Interviewer: What chemical problem does this site pose?

Designer: The target, a TerB-C domain-containing protein from Eubacteriales, presents exposed methionine and aromatic side chains among many acidic ones. A binder has to cover a greasy patch while accommodating the charge around it. All the structures and binding effects here come from assessing modelled interfaces, and none is measured.

Interviewer: The target sequence is: MEISNEQLKKFRDLKIRRSDLSEGGKIELFNVAPEQNKPVPIFPEHVITLLNRFKTQEISKARLLEWVNTVMFTDLFDYAEEYQNSIASVFSELEEIDEEGKDLTPEKFDLLLTALQNNTEA

The starting 63-residue minibinder is: DEEERRRRRRRRVKNQLRKNIRRFIYRNGLSFDFASYIYRFLARLYDTNKELFYFIIRAYFLP

Here is the predicted structure of the unmutated complex.
């Protein structure tokens, strides 16, 4: 099964879900290398949009984690090189938010947002 | 500050772990769900037993 670059960009932009990338929402996305190449880049603006939609309750914690885990663990996406350290530091915090004591509090939200805006590590 | 240095080191370790797991999953044709599970297990292991963490990384996740 092959996933188009257009579908990956739609997923990055929060227009479709992981279930839309594969038949029946299969978790084998990682085994499908992009036909031609390059991972779809993730820029700070994409992570900022994710955070803001979570804050306004447009997306759930579960959807946020789906997005983060899909980006983190497939070769379909990669953090834009210029922003690698900043994005990686934010993902390090986001992937834990369903753990006890690790919730995305307003204080942590502001720290992560600021790091992305300034291209610094959280 | 000492806490900030520990936090930065932990983040760098987790990012390298992510890269190692992506390579491992890719080479072995494993599913996405196993990647995230293995990652979370090992990231927590780093927090509680760094010696065992590095032993496992060296033994199973590096070429």
């Amino acid at each position: 099964m092959e996933i188009s670059n257009e579908q990956l960009k739609k997923f990055r932009d929060l227009k479709i879900r992981r279930s839309d990338l594969s038949e029946g929402g299969k978790i084998e996305l990682f085994n499908v290398a992009p036909e031609q190449n390059k991972p779809v880049p993730i820029f700070p603006e994409h992570v900022i949009t994710l955070l803001n939609r979570f804050k306004t309750q447009e997306i759930s914690k579960a959807r946020l984690l789906e997005w983060v885990n899909t980006v983190m663990f497939t070769d379909l996406f990669d953090y834009a090189e210029e922003y690698q350290n900043s994005i990686a530091s934010v993902f390090s915090e986001l992937e834990e938010i369903d753990e006890e004591g690790k919730d995305l509090t307003p204080e942590k939200f502001d720290l992560l947002l600021t790091a992305l805006q300034n291209n610094t590590e959280a | 500050d000492e806490e900030e240095r520990r936090r930065r080191r932990r983040r760098r370790v987790k990012n390298q772990l992510r890269k190692n797991i992506r390579r491992f999953i890719y080479r072995n044709g494993l599913s996405f769900d196993f990647a995230s599970y293995i990652y979370r297990f090992l990231a927590r292991l780093y927090d509680t037993n760094k010696e065992l963490f590095y032993f496992i990384i060296r033994a199973y996740f590096l070429p």

What does the first round, p.Arg10Glu + p.Lys14Ala + p.Arg18Leu in the binder's first helix, do?

Designer: It is predicted to weaken binding greatly. In the starting design, binder Arg10 pairs with target Glu96, and binder Lys14 with target Glu95 and Glu96. Binder Arg18 lies against target Met72, Phe73 and Tyr79. The variant has no reliable placement. Stripping positive charge from an acidic site is a plausible cause, but no single mutation can be blamed. The start remains the incumbent, our best design so far.

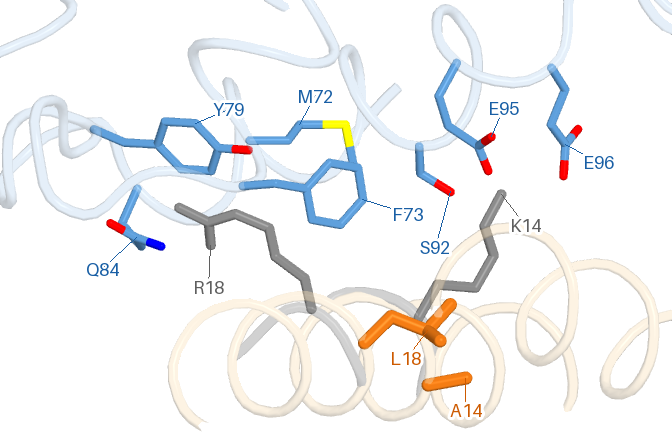
p.Arg18Leu and p.Lys14Ala, laid onto the earlier pose near target Met72, Phe73, Glu95 and Glu96, with old side chains gray, new ones orange and target residues blue. In every panel, a dashed line is a polar contact in that particular model; only those that persist from model to model count as bonds in the text.

Interviewer: And p.Asp33Val, in the second helix?

Designer: It underperforms in silico and is dropped. Binder Asp33 rests against target Ile27, which might seem to suit valine, yet the variant cannot be positioned with confidence. The old contact doesn't explain why.

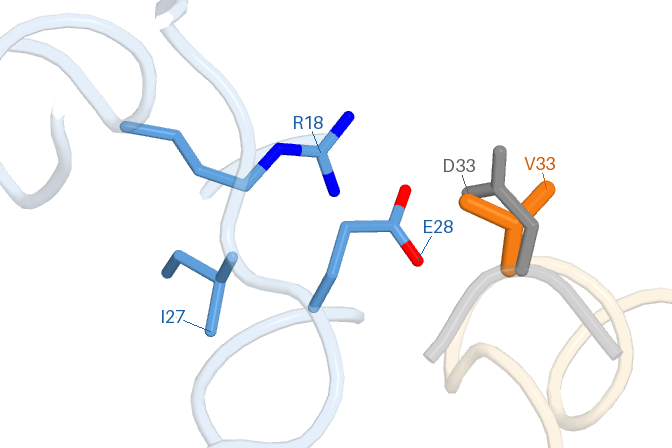
p.Asp33Val beside target Arg18, Ile27 and Glu28.

Interviewer: What about p.Tyr26Arg?

Designer: That is predicted to strengthen binding, and it becomes the incumbent. Late in the binder's first helix, tyrosine only grazes target Asp75. Arginine forms a salt bridge with that loop residue and leans on target Leu29, so the gain probably comes from giving an acid a charged partner.

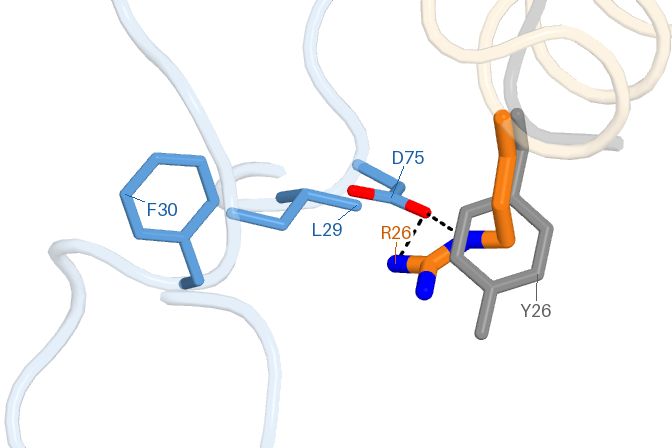
p.Tyr26Arg with target Leu29, Phe30 and Asp75.

Interviewer: How does p.Arg11Lys + p.Arg26Gln + p.Tyr39Thr compare?

Designer: It underperforms badly in silico. Binder Lys11 keeps arginine's salt bridge to target Glu93, but binder Gln26 gives up target Asp75 and touches target Asn31. In the second helix, binder Tyr39 covers target Met72 and Phe73 and hydrogen-bonds to target Glu95, whereas threonine hardly reaches even the phenylalanine. The pose also shifts, so the causes are entangled. The incumbent stays.

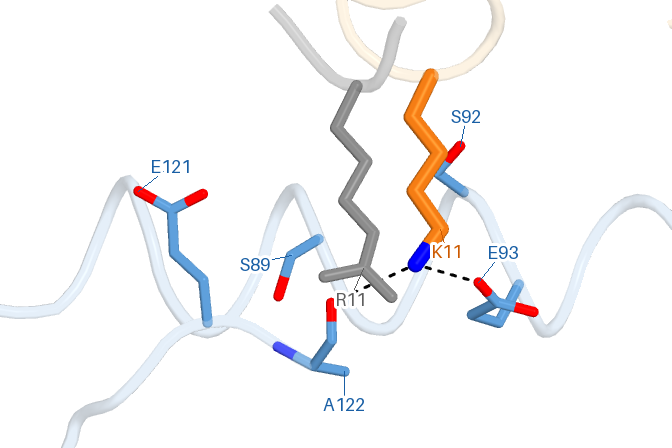
p.Arg11Lys near target Ser89, Ser92, Glu93 and Ala122.

Interviewer: And p.Arg11Val alone?

Designer: Valine outperforms the incumbent in silico and is carried forward. Binder Arg11 has a salt bridge to target Glu93 and a hydrogen bond to the backbone of target Ala122. Valine surrenders both and sits against Ser89 and Ser92 on a target helix. A compact side chain may fit those small residues better, although new salt bridges from binder Arg44 to target Glu95 and Glu96 could contribute.

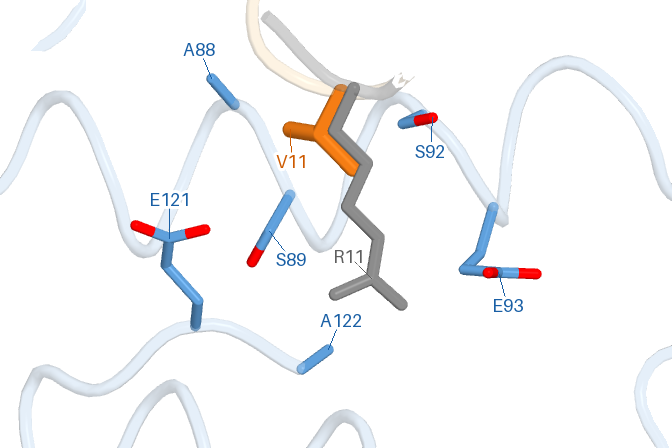
p.Arg11Val with target Ser89, Ser92, Glu93 and Ala122.

Interviewer: What happens with p.Arg18Met + p.Phe32Ile + p.Ser36Arg?

Designer: The set is predicted to be very harmful and is rejected. Binder Arg18 hydrogen-bonds to target Tyr79 and the backbone of target Met72, and pairs with target Asp78. Methionine makes no lasting contact. In the second helix, binder Ile32 keeps phenylalanine's contact with target Thr74 but trades target Leu29 and Asp75 for target Arg18 and Asn69. Binder Arg36 reaches target Glu95 and Asp98, where serine only touches target Phe73. The loss at binder position 18 is a suspect, though this round doesn't isolate it.

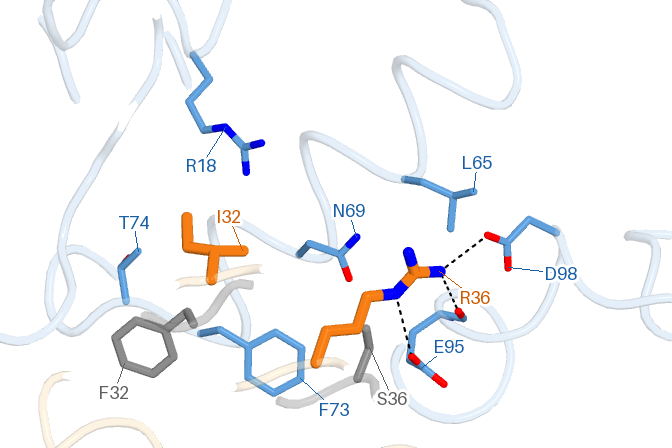
p.Phe32Ile and p.Ser36Arg near target Asn69, Phe73, Thr74 and Asp98, with the old binder laid onto the new pose.

Interviewer: And p.Phe32Ile + p.Ser36Arg + p.Arg40Lys?

Designer: This combination is predicted to be helpful, and all three enter the incumbent. Binder Ile32 nestles among target Arg18, Ile27, Asn69, Phe73 and Thr74, with a backbone hydrogen bond to target Glu28. Binder Arg36 pairs with target Asp98. Binder Lys40 keeps arginine's salt bridges to target Asp98 and Glu99 and adds target Glu95. Snugger packing and better charge pairing may both matter, but the credit belongs to the set.

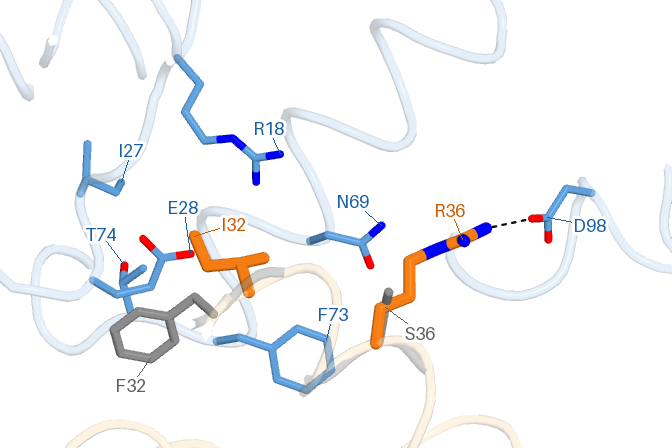
p.Phe32Ile and p.Ser36Arg near target Ile27, Asn69, Phe73 and Asp98, with the old binder laid onto the new pose.

Interviewer: What does p.Arg18Met do by itself?

Designer: Predicted binding weakens sharply, so arginine stays. With methionine, no dependable pose emerges. It could in principle cover the greasy patch, but it cannot reproduce binder Arg18's hydrogen bonds to target Tyr79 and the Met72 backbone. That supports the suspicion from round six.

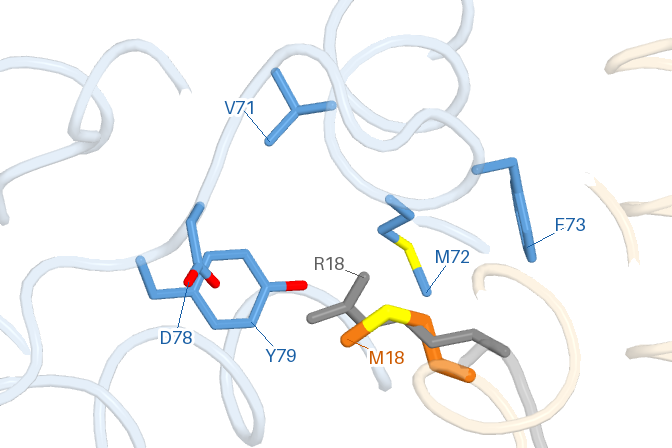
p.Arg18Met beside target Met72, Phe73, Asp78 and Tyr79.

Interviewer: How about p.Asn15Tyr, in the first helix?

Designer: It underperforms in silico and isn't kept. Binder Asn15 touches target Ala88. Tyrosine extends to target Tyr79 and Gln84 too, hydrogen-bonding to the latter. Meanwhile, binder Arg18 loses its contact with target Phe73 and its hydrogen bond to target Tyr79. The ring may gain its contacts by crowding a more valuable neighbour.

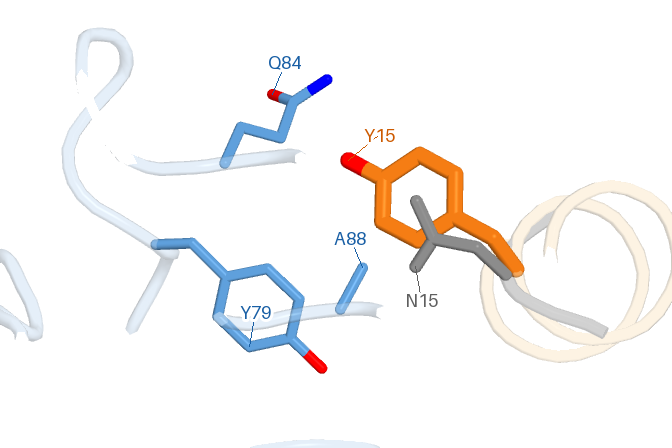
p.Asn15Tyr with target Tyr79, Gln84 and Ala88.

Interviewer: And p.Tyr37Ala?

Designer: It is predicted to be harmless, but with no advantage the incumbent stands. Neither side chain at this position in the binder's second helix engages the target steadily, so the interface has little to lose.

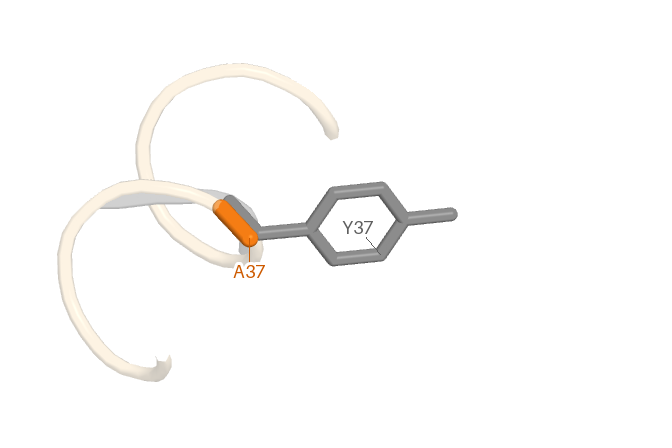
p.Tyr37Ala, with no target residue close enough to be drawn.

Interviewer: What about p.Tyr39Ile?

Designer: Isoleucine is predicted to weaken binding severely and is discarded. It retains target Phe73 but loses tyrosine's contacts with target Met72 and Glu95, including the hydrogen bond. Binder Arg18 also loses its bond to the target Met72 backbone. Being hydrophobic is apparently not enough here.

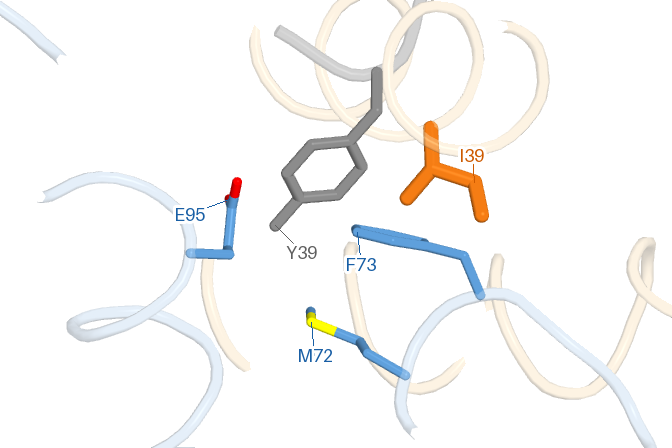
p.Tyr39Ile against target Met72, Phe73 and Glu95.

Interviewer: Where does p.Arg26Glu + p.Ile32Thr + p.Tyr39His land?

Designer: It underperforms by a wide margin in silico, so the incumbent holds. Binder Glu26 replaces a salt bridge with a negative charge near target Asp75. Binder Thr32 adds hydrogen bonds to the target loop at Glu28 and Phe30 but sheds most of isoleucine's packing. Binder His39 touches only target Phe73. Any of these could contribute.

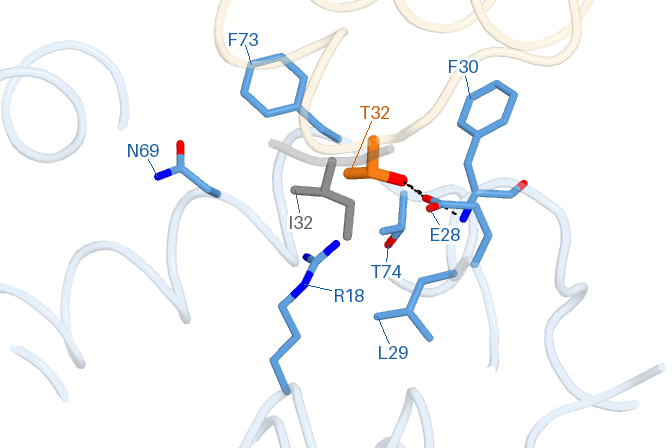
p.Ile32Thr among target Glu28, Phe30, Asn69 and Phe73.

Interviewer: And p.Tyr39Lys?

Designer: That is predicted to be very harmful, and tyrosine stays. Lysine still reaches target Met72, Phe73 and Glu95, even forming a salt bridge with the last, so its own contacts don't explain the result. Elsewhere, binder Lys14 loses backbone bonding to target Ser92, as does binder Arg18 to target Met72. Perhaps tyrosine's broad, rigid ring seats the binder in a way that neither lysine nor isoleucine can.

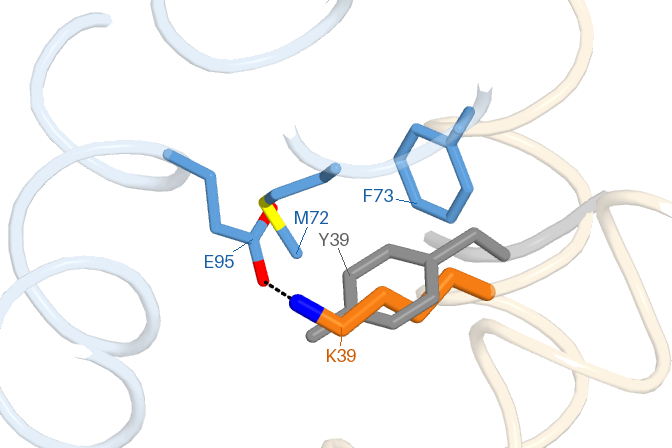
p.Tyr39Lys against target Met72, Phe73 and Glu95.

Interviewer: Does p.Asn20Asp make a difference?

Designer: It is predicted to be neutral and isn't adopted. Neither residue at this spot in the binder's first helix has a persistent target contact, which probably explains why a negative charge is tolerated.

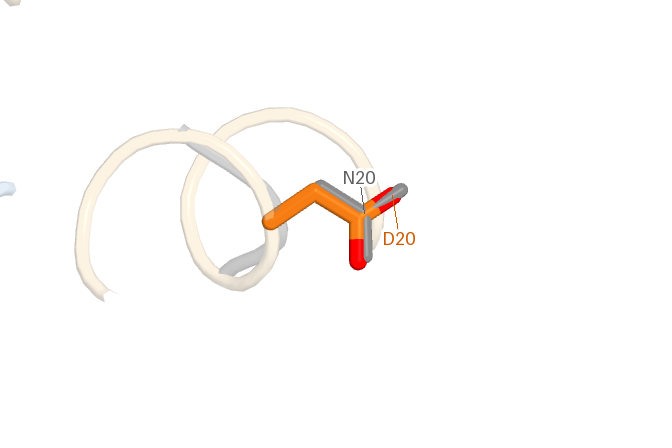
p.Asn20Asp, with no target residue near enough to appear.

Interviewer: And p.Arg22Lys, on the same helix?

Designer: The two perform about equally in silico, so arginine remains. Lysine preserves the salt bridge to target Asp75 and the contact with target Phe73, and hydrogen-bonds to the backbone of target Thr74. Either long, positive side chain seems to serve.

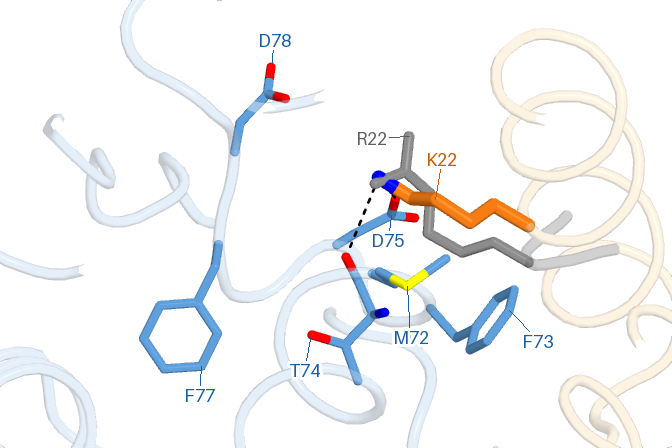
p.Arg22Lys near target Phe73, Thr74 and Asp75.

Interviewer: What comes of p.Arg7Asn + p.Ile32Leu + p.Tyr39Gly?

Designer: Together they are predicted to weaken binding drastically, and none is kept. In the incumbent, binder Arg7 only brushes target Ala122, while binder Ile32 and Tyr39 both press on target Phe73. The variant yields no trustworthy placement. Removing the tyrosine ring is a likely cause, given the earlier rounds, but the other mutations can't be judged separately.

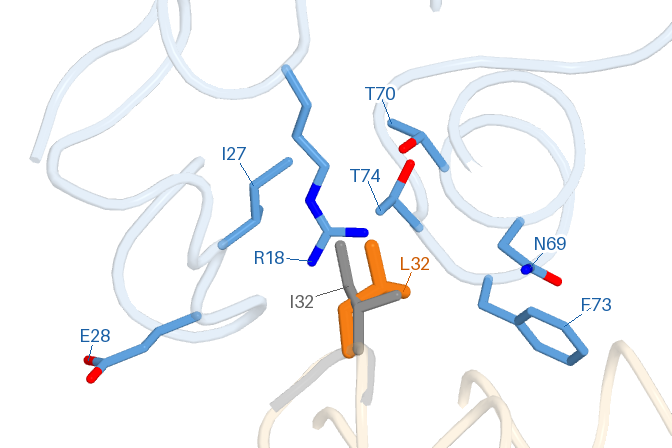
p.Ile32Leu near target Ile27, Asn69, Phe73 and Thr74.

Interviewer: How does p.Arg18Ile fare?

Designer: It underperforms heavily in silico, leaving the incumbent in place. Isoleucine still lies against target Met72 and Phe73, but it loses target Tyr79 and arginine's hydrogen bonds. As with methionine, the inference is that this position needs a polar tip as well as a greasy stalk.

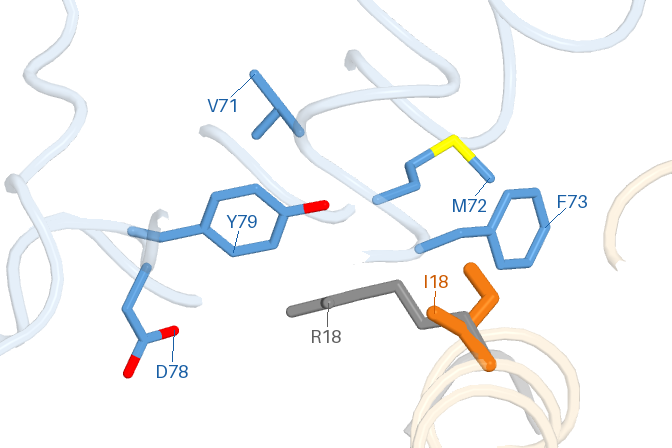
p.Arg18Ile beside target Met72, Phe73 and Tyr79.

Interviewer: And p.Arg8Ile?

Designer: Predicted binding is essentially unchanged, and the mutation isn't retained. Both side chains, early in the binder's first helix, only skim target Glu121. Binder Arg12 picks up a salt bridge to that acid, with no evident benefit.

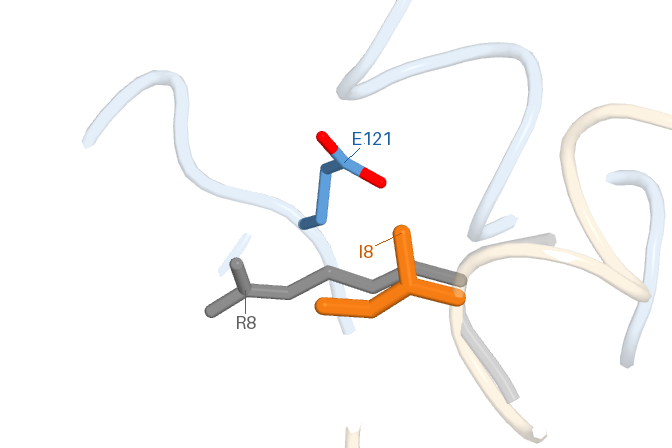
p.Arg8Ile near target Glu121.

Interviewer: Which design is best overall?

Designer: The incumbent from round seven, carrying p.Arg11Val + p.Tyr26Arg + p.Phe32Ile + p.Ser36Arg + p.Arg40Lys. It far outperforms the start in silico, with a confidently modelled interface. Its sequence is: DEEERRRRRRVRVKNQLRKNIRRFIRRNGLSIDFARYIYKFLARLYDTNKELFYFIIRAYFLP

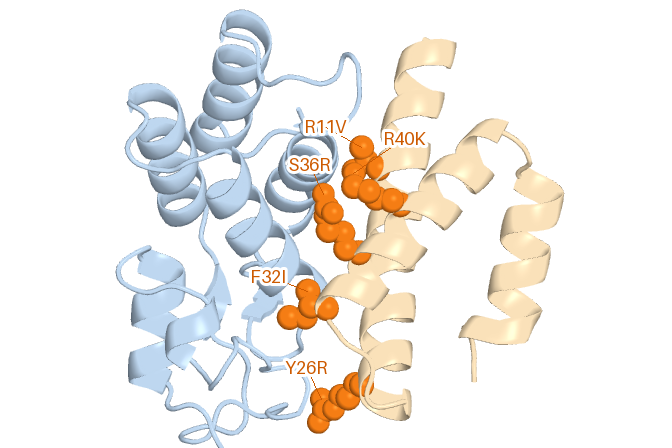
The whole final complex, with the target pale blue, the binder pale orange and side chains that differ from the start as orange spheres.

Interviewer: So what does this target want from a binder?

Designer: The predictions favor covering target Met72 and Phe73 with side chains that combine packing with hydrogen bonding, above all binder Arg18 and Tyr39. Compact valine is favored at binder position 11, against the target's serines. Binder Ile32 fits beside target Phe73, though its benefit appears only as part of a set.

Around that core, the favored design matches acids with positive charges. Binder Arg26 and either arginine or lysine at 22 meet target Asp75, while binder Arg10, Lys14, Arg36 and Lys40 cover the acidic stretch from target Glu95 to Glu99. Binder positions 8, 20 and 37 tolerate the changes tried.

The predictions argue against purely hydrophobic replacements for binder Arg18, replacing binder Tyr39, a bulky ring at 15, valine at 33 and, more tentatively, acids facing the target's own. An added contact seems of little use if it unsettles the residues at the core.